Design review of a minibinder against a Pasteurellaceae LysM domain protein

The target is a LysM domain protein from Pasteurellaceae.

Target sequence, possibly a single domain: MSFISLVASATDVILNLSEKKGNSMATVTGLNEKQTAALLAALAKRESNNNYKIENKFGYLGAYQFGAAALVDVGLISHTKYSSAIKTKTGIANGANATNHKAFLADNSNWTLNGGKSTFLNSPLVQDEAIITLMNRNAKTMTAKGVYGGSAENKAGLLMAAHLKGAGNAIKFAQKGVATKDGFGTSIRDYYNLGAKSVRGI

Starting binder sequence: MELGAAKEPAPNIFFFFIMVPKSFKEDVRSVLEEFKKKYGKDVDYEILSEPDSDGLFRAFVMAKKKVALKLRKELRKLVKKYEQ

The predicted pose of the binder on its target:
């Protein structure tokens, strides 16, 4: 792995997405533009009720409720500053202390995106491209294990499953049909069904 | 009443949402306030003042895993009380 090699700079990522956007909307691997839009709409509705401008008390941002770790993964938050913050226990991962997570994301110097958090919340296209990037990383992992394919419904279902529990658990679900039990209730199967339904007939 | 998917932003920490009908809103708020007073920094919440498009109020919760599981148990008791 090199997660770091995928986050060379947010300027490079944003520029590449902008050039691709000039020809067509980015798509989730194996889905067309309409199917991609439908999947994203279902996730945005589930995560935030389609609220691209929301910042909750805990600092999660936008339609898909991005946290700092996800923003690092898509190159919008500096990996170096994020890694330093969690090493010094300045609060990103210290329990229910939302103040430190929120303060970290409020600091524009932690962002690779010009204008930081405010620009992100006012830019639905940036949010949509970011979630597509995360989904395509999951699609790549699941393709390598031979489970990503078939109908658009199956692909969208697996992506929602991976969004909920990670690609590893989505792979186990696809291979064996096992919905991981936890004490909290929402199952990987529920998100699979949400994803599959979102692209049905499209 | 529906509980959203739990995210784990850190070891033993859950972040999740609750979709709360208007009729349960004040009872859910009371349970959340009781938990915040009892467990201190180990739980916190925010209930949005406006409902979602389906008329449900979204409540965001962050809590240590063990506290979140206790909270879920109390919320299920509340749901059963109103279903009777």
């Amino acid at each position: 792995m090199s997660f770091i090699s995928l986050v060379a700079s947010a300027t490079d990522v944003i520029l590449n997405l902008s050039e691709k956007k000039g020809n067509s909307m980015a798509t989730v691997t194996g889905l067309n533009e309409k199917q991609t839009a439908a999947l994203l709409a279902a996730l945005a509705k589930r995560e935030s009720n389609n609220n691209y401008k929301i910042e909750n008390k805990f600092g999660y941002l936008g339609a898909y409720q991005f946290g700092a770790a996800a923003l690092v993964d898509v190159g919008l938050i500096s990996h170096t500053k994020y890694s330093s913050a969690i090493k010094t226990k300045t609060g990103i991962a210290n329990g229910a202390n939302a103040t430190n997570h929120k303060a970290f994301l409020a600091d524009n110097s932690n962002w690779t995106l010009n204008g930081g958090k405010s620009t992100f919340l006012n830019s639905p296209l940036v949010q949509d491209e970011a979630i597509i990037t995360l989904m395509n990383r999951n699609a790549k992992t699941m393709t390598a294990k031979g489970v990503y394919g078939g109908s658009a419904e199956n692909k969208a279902g697996l992506l929602m499953a991976a969004h909920l529990k990670g690609a590893g658990n989505a792979i186990k679900f696809a291979q064996k049909g096992v919905a991981t039990k936890d004490g909290f209730g929402t199952s990987i199967r529920d998100y699979y069904n949400l994803g599959a339904k979102s692209v049905r007939g499209i | 009443m529906e509980l959203g998917a739990a995210k784990e932003p850190a070891p033993n920490i859950f972040f999740f949402f609750i979709m709360v009908p208007k009729s349960f809103k004040e009872d859910v708020r009371s349970v959340l306030e009781e938990f915040k007073k009892k467990y201190g920094k180990d739980v916190d919440y925010e209930i949005l003042s406006e409902p979602d498009s389906d008329g449900l109020f979204r409540a965001f919760v962050m809590a240590k895993k063990k506290v979140a599981l206790k909270l879920r148990k109390e919320l299920r008791k509340l749901v059963k009380k109103y279903e009777q």

All structures and binding outcomes described here are computed predictions, and none comes from an assay.

Trial 1. The starting binder, which is the first template, receives leucine in place of both Tyr45 and Phe60, and is predicted to bind far worse. In the template, the backbone of Tyr45 in strand 2 hydrogen-bonds to target Lys57, while Phe60 in strand 3 lies against target Ile54, Asn56, Phe58 and Gln65. The variant cannot be placed reliably. Leucine may fill the space of Phe60 poorly, but the two mutations are not tested apart.

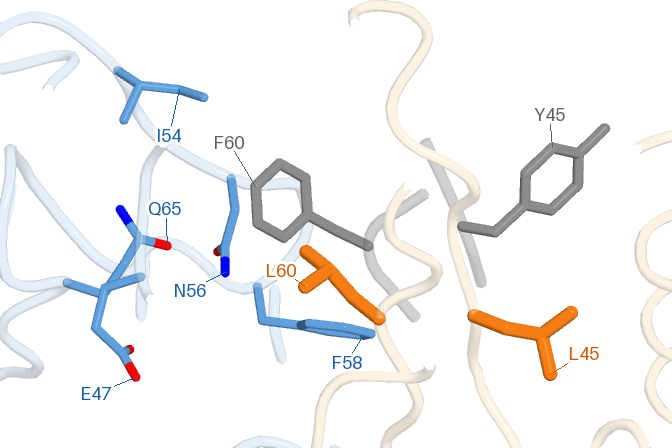
Leucine in place of binder Tyr45 and Phe60, with old side chains gray, new ones orange, and target residues, including Ile54, Asn56 and Phe58, blue. Here and below, any dashes link polar atoms that lie close in one sampled model; only those that persist from model to model count as bonds in the text.

Trial 2. Glutamate in place of Gly4, serine in place of Ala10, phenylalanine in place of Ile13 and lysine in place of Arg72 together score below the template. Binder Glu4 gains a salt bridge to target Arg46, and Phe13 reaches target Ala96. In helix 2, Lys72 bonds to the backbone of target Gly183 instead of Phe184, while binder Ala5 leaves target Thr186. With so much added, the contacts do not readily explain the loss.

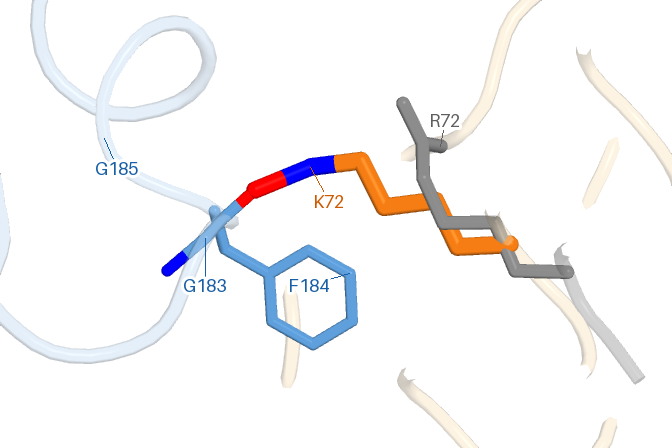
Lysine in place of binder Arg72, beside target Gly183, Phe184 and Gly185.

Trial 3. Serine in place of Gly4, alanine in place of Pro9, glycine in place of Lys41 and leucine in place of Arg58 bring a large predicted loss, with no dependable binding mode. The first three are loop positions that only graze the target. Arg58, in strand 3, hydrogen-bonds to the backbone of target Arg46 and rests on target Ser48. A leucine side chain cannot make that bond, which is one plausible cause.

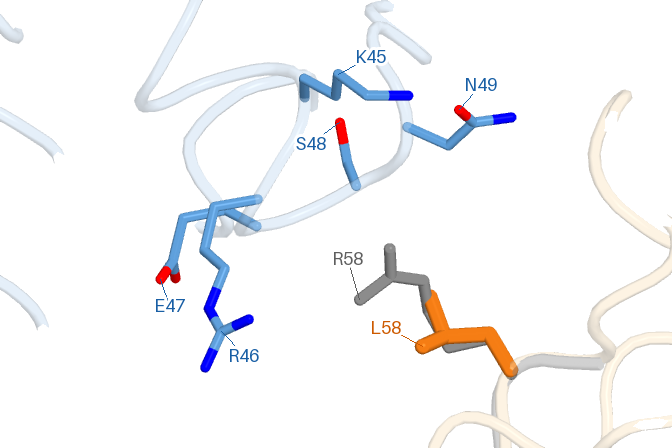
Leucine in place of binder Arg58, overlaid on the template's pose near target Arg46, Glu47 and Ser48.

Trial 4. With histidine in place of Phe14, methionine in place of Lys41, arginine in place of Asp44 and aspartate in place of Glu46, the binder is strongly disfavored by the calculation. No trustworthy complex emerges. In the template, strand 2 holds target Lys57 through a salt bridge from Asp44 and a hydrogen bond from Glu46 to its backbone. Arginine could repel that lysine, and the shorter aspartate may not reach it.

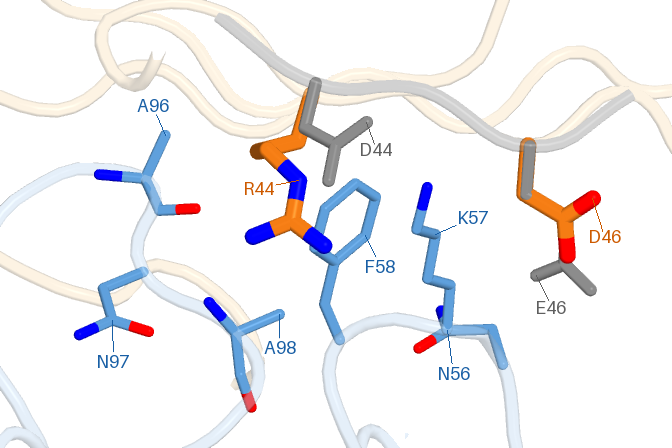
Arginine in place of binder Asp44 and aspartate in place of Glu46, overlaid on the template's pose near target Lys57 and Phe58.

Trial 5. Lysine in place of Arg58, paired with tyrosine in place of Phe60, is predicted to be deleterious. Lys58 bonds to the backbone of target Arg46 and Glu47 but gives up target Ser48. Binder Tyr60 also bonds to the Glu47 backbone and no longer meets target Ile54, and binder Ala6 and Phe14 come off target Phe184. The new hydrogen bonds may not repay the lost packing.

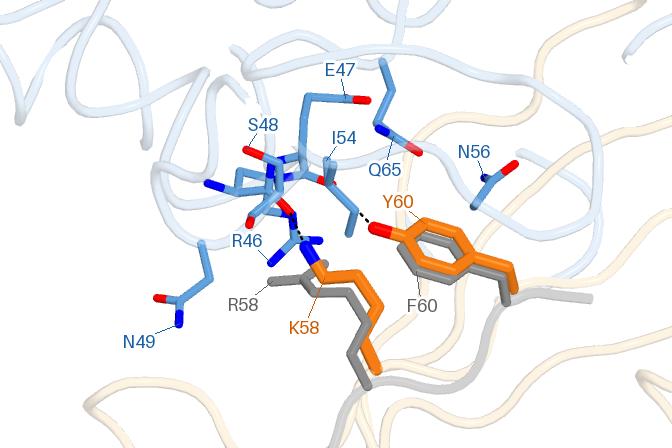
Lysine in place of binder Arg58 and tyrosine in place of Phe60, with target Arg46, Glu47, Ser48 and Ile54.

Trial 6. Placing lysine at Ala10 and arginine at Lys41, both in loops, gives a predicted loss. Lys10 only brushes target Ala93, as alanine does, and Arg41 has no lasting partner. Binder Arg58 gains a bond to the backbone of target Glu47, but in helix 2 Leu69 leaves target Gly183 and Arg72 loses its bond to the backbone of target Phe184. The effect may therefore be indirect.

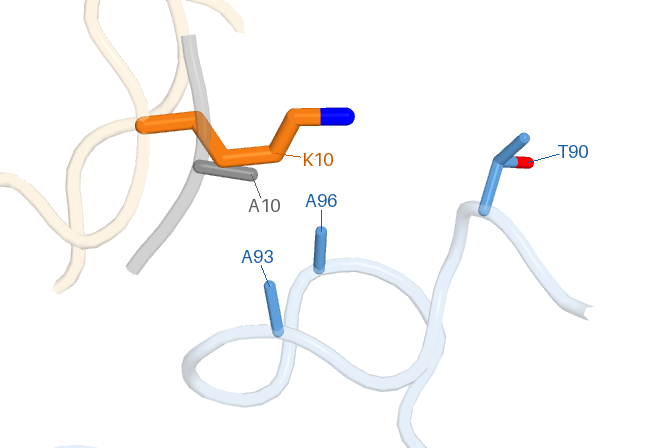
Lysine in place of binder Ala10, near target Thr90, Ala93 and Ala96.

Trial 7. Helix 2 takes glutamine in place of Ala68 and tyrosine in place of Arg72, and the variant scores far below the template. Both new residues still touch target Phe184, but the arginine's hydrogen bond to its backbone is gone. Binder Ala5, Phe14 and Leu69 also lose their packing on target Thr186, Phe184 and Gly183 respectively, suggesting that the new pair fits this stretch poorly.

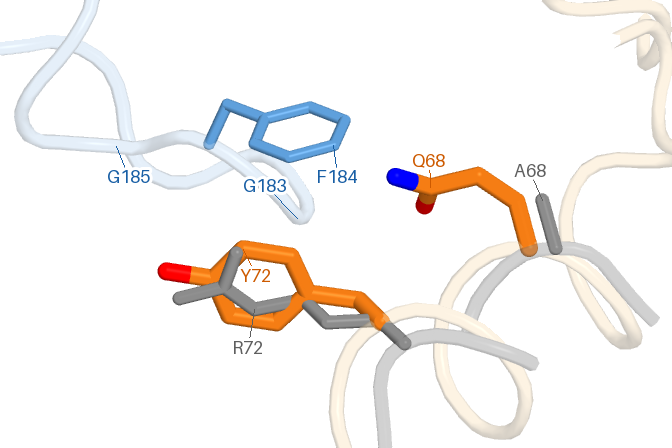
Glutamine in place of binder Ala68 and tyrosine in place of Arg72, beside target Gly183, Phe184 and Gly185.

Trial 8. A variant with alanine in place of both Glu2 and Pro9, glycine in place of Lys41 and glutamate in place of Asp52 is predicted to bind far worse, and its placement is uncertain. In the template, Glu2 forms a salt bridge with target Arg46 and Asp52 sits against target Asn49. The Pro9 and Lys41 mutations recur from trial 3, so added loop flexibility is a possible shared cause, though neither is isolated.

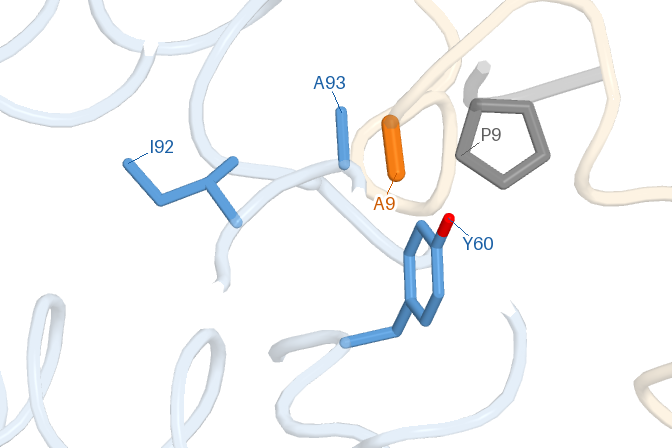
Alanine in place of binder Pro9, overlaid on the template's pose near target Tyr60, Ile92 and Ala93.

Trial 9. Leucine in place of Ala6 and tyrosine in place of Phe15 are jointly predicted to be beneficial. In strand 1, Tyr15 keeps the ring packing against target Phe58 and Tyr60, and its hydroxyl adds a hydrogen bond to target Asn56. Loop residue Leu6 stays on target Phe184, while its backbone gains bonds to target Lys165 and Ser187. Either mutation could help, since each adds polar contacts while keeping its own packing. This variant becomes the template.

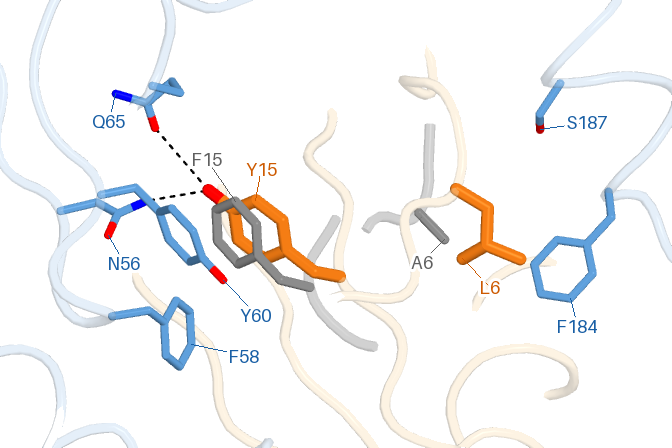
Leucine in place of binder Ala6 and tyrosine in place of Phe15, with target Asn56, Phe58, Tyr60, Phe184 and Ser187.

Trial 10. Phenylalanine in place of Leu6, asparagine in place of Lys7, methionine in place of Tyr15 and leucine in place of Ser53 produce a large predicted loss. Position 6 loses its backbone bonds to target Lys165 and Ser187, and the uncharged Asn7 cannot keep the salt bridge to target Glu47. Met15 still meets target Phe58 and Tyr60 but makes no bond to target Asn56. These polar losses probably outweigh the backbone bonds gained elsewhere.

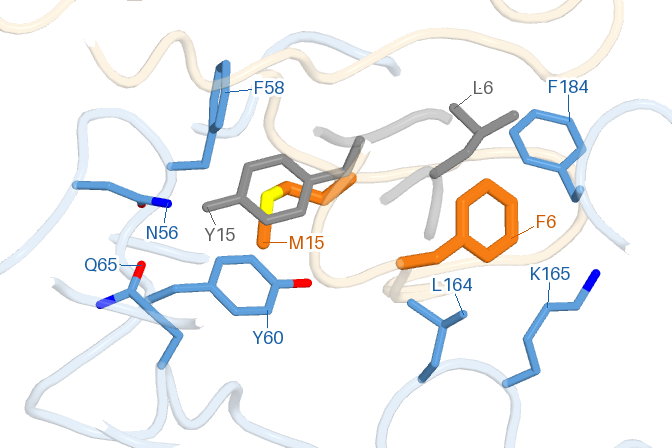
Phenylalanine in place of binder Leu6 and methionine in place of Tyr15, with target Asn56, Phe58, Leu164 and Phe184.

Trial 11. Tyrosine in place of both Ile13 and Asp44, serine in place of Met62 and aspartate in place of Leu69 are heavily disfavored as a set, leaving no credible pose. Tyr44 lacks the charge that pairs with target Lys57. Serine is probably too small and polar to stand in for Met62, which in the template extends from strand 3 onto target Phe58, Tyr60 and Ala96. The share of each mutation is unknown.

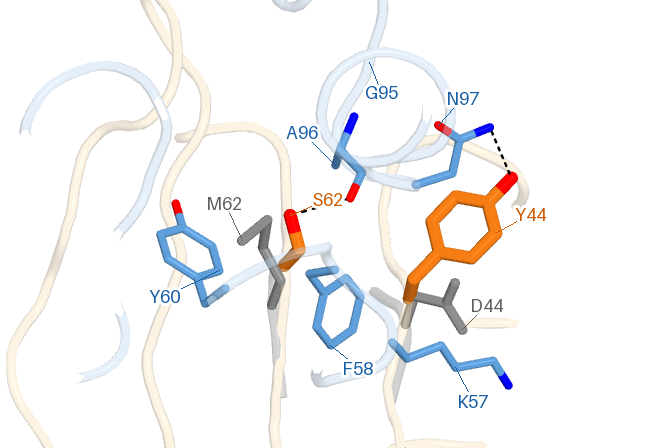
Tyrosine in place of binder Asp44 and serine in place of Met62, with target Lys57, Phe58, Tyr60 and Ala96.

Trial 12. With asparagine in place of Asp52 and histidine in place of Arg58, the design scores far below the template. Asn52 touches target Asn49 without the aspartate's hydrogen bond, and His58 bonds to the backbone of target Arg46 and Glu47 but leaves target Ser48. The binder shifts, perhaps to suit the shorter histidine. New contacts form, but binder Lys7 loses its salt bridge to target Glu47, and Leu6 its bond to target Lys165.

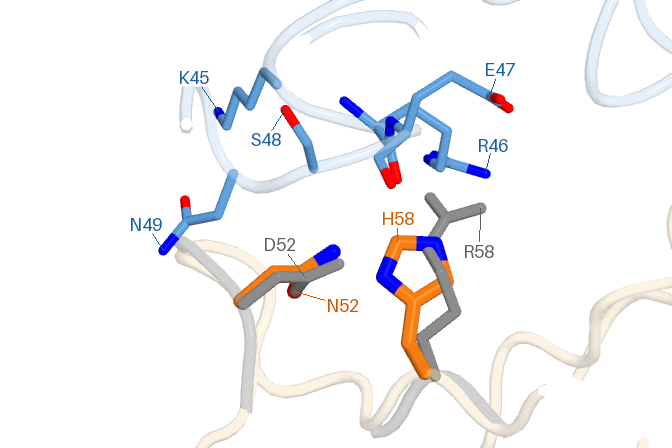
Asparagine in place of binder Asp52 and histidine in place of Arg58, with the template overlaid on the new pose near target Arg46, Glu47 and Asn49.

Trial 13. Isoleucine in place of Val43 and tyrosine in place of Phe60 are predicted to make binding worse. Position 43, in strand 2, hardly engages the target in either form. Binder Tyr60 keeps target Asn56 and Phe58 but again loses target Ile54, while binder Ala5 leaves target Tyr191 and Glu46 leaves target Asn56. This combined thinning of the packing may account for the result.

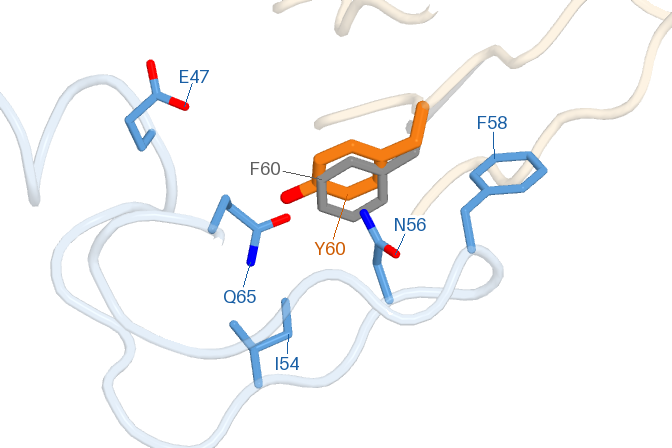
Tyrosine in place of binder Phe60, among target Ile54, Asn56, Phe58 and Gln65.

Trial 14. Asparagine in place of Ala5, glutamine in place of Glu8 and tryptophan in place of both Ile13 and Phe14 are predicted to be deleterious together. Asn5 trades packing on target Leu164 and Tyr191 for hydrogen bonds to target Arg46, Glu47 and Tyr191. Trp13 reaches target Ala96, while Gln8 and Trp14 find no stable partner. Binder Leu6 loses its bond to target Lys165 and Lys7 its salt bridge, so Asn5 may be competing with Lys7 for target Glu47.

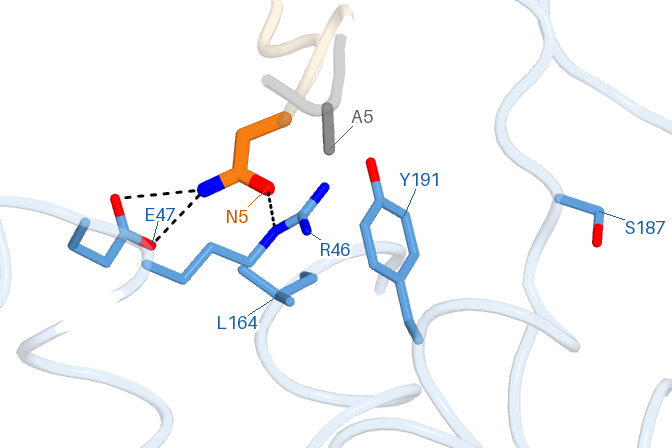
Asparagine in place of binder Ala5, with target Arg46, Glu47, Leu164 and Tyr191.

Trial 15. Arginine in place of Glu2, glutamate in place of Lys41, lysine in place of Ser53 and tyrosine in place of Phe60 give a predicted gain. Arg2 lies against target Arg46, replacing a salt bridge with a pairing of like charges, and Glu41 and Lys53 make little or no contact. Binder Tyr60 again leaves target Ile54, but binder Leu48 now covers it, and binder Asp54 bonds to target Asn49. These additions may explain the contrast with trials 5 and 13, although no single mutation can be credited. All four carry forward in the new template.

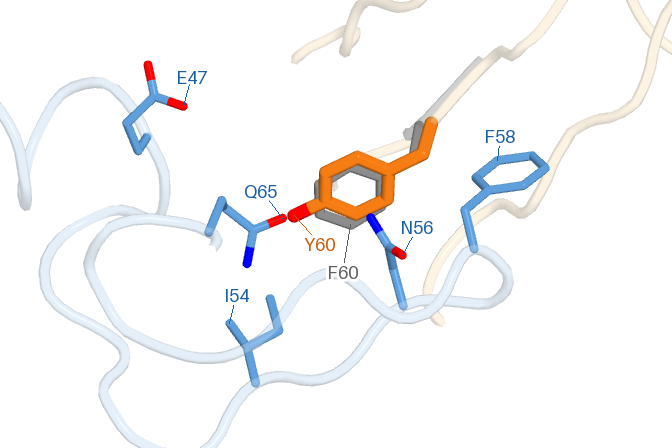
Tyrosine in place of binder Phe60, with target Glu47, Ile54, Asn56 and Phe58.

Trial 16. Proline in place of Met19 and lysine in place of Leu56 are predicted to be roughly neutral, and the template is kept. Neither the strand 1 site nor the loop site holds a persistent contact with the target, before or after. Binder Ile13 gains target Ala96, while Phe17 loses its packing on target Arg46 and Arg58 its bond to that residue's backbone, apparently with little net effect.

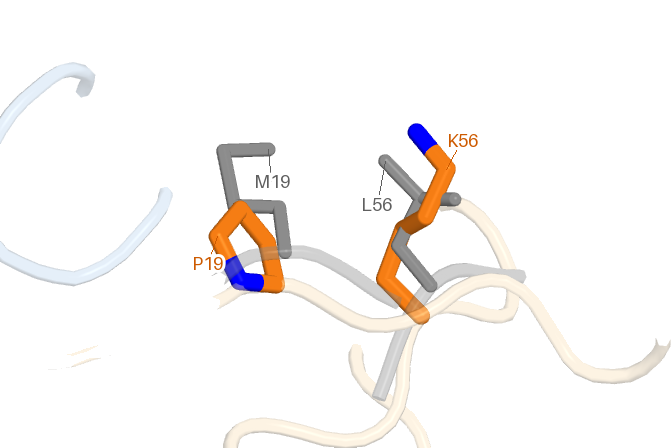
Proline in place of binder Met19 and lysine in place of Leu56, with no target residue near enough to draw.

Trial 17. Arginine in place of Lys7, with isoleucine in place of Tyr15, is strongly disfavored by the calculation. Arg7 preserves both the salt bridge to target Glu47 and the contact with target Leu164. Ile15 still touches target Phe58 and Tyr60 but has no ring and no hydroxyl for target Asn56. Taken with trial 10, this points to the removal of Tyr15 as the likelier cause, without isolating it.

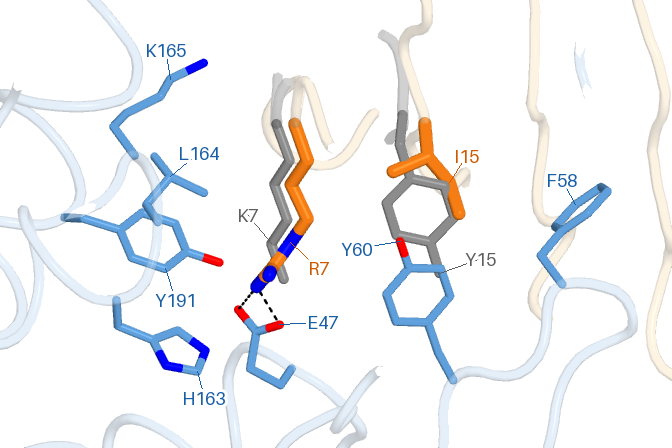
Arginine in place of binder Lys7 and isoleucine in place of Tyr15, with target Glu47, Phe58, Tyr60 and Leu164.

The best design overall is the template from trial 15, which carries Leu6 and Tyr15 from trial 9 along with Arg2, Glu41, Lys53 and Tyr60. It is predicted to bind far better than the starting binder, with a confidently modelled interface.

Final binder sequence: MRLGALKEPAPNIFYFFIMVPKSFKEDVRSVLEEFKKKYGEDVDYEILSEPDKDGLFRAYVMAKKKVALKLRKELRKLVKKYEQ

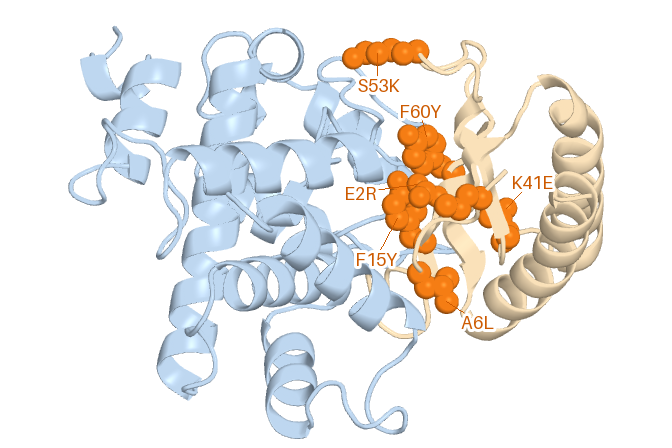
The whole final complex, with the target pale blue, the binder pale orange and side chains that differ from the start as orange spheres.

The predictions favor a binder whose strands cover the target loop from Ile54 to Tyr60, although every trial combines mutations and each preference is therefore an inference. At binder position 15 they favor tyrosine, with its ring on target Phe58 and Tyr60 and its hydroxyl on target Asn56. Acidic residues at 44 and 46 suit target Lys57, and methionine at 62 suits target Phe58, Ile92 and Asn97. Binder position 60 appears to need an aromatic ring, with tyrosine favored only in a combination where binder Leu48 covers target Ile54.

Around this core, the calculation favors arginine at binder position 58 for the backbone of target Arg46 and Glu47, and aspartates at 52 and 54 for target Asn49. In the binder's N-terminal loop it favors a small Ala5 against target Leu164 and Tyr191, Leu6 with its backbone bonded to target Lys165, and a positive charge at 7 for target Glu47. The salt bridge from position 2 appears dispensable.

The predictions disfavor combinations that replace binder Tyr15, Asp44, Arg58 or Arg72, or that pair alanine at 9 with glycine at 41. They also tend to disfavor new hydrogen bonds that come at the expense of established packing or of the salt bridge to target Glu47.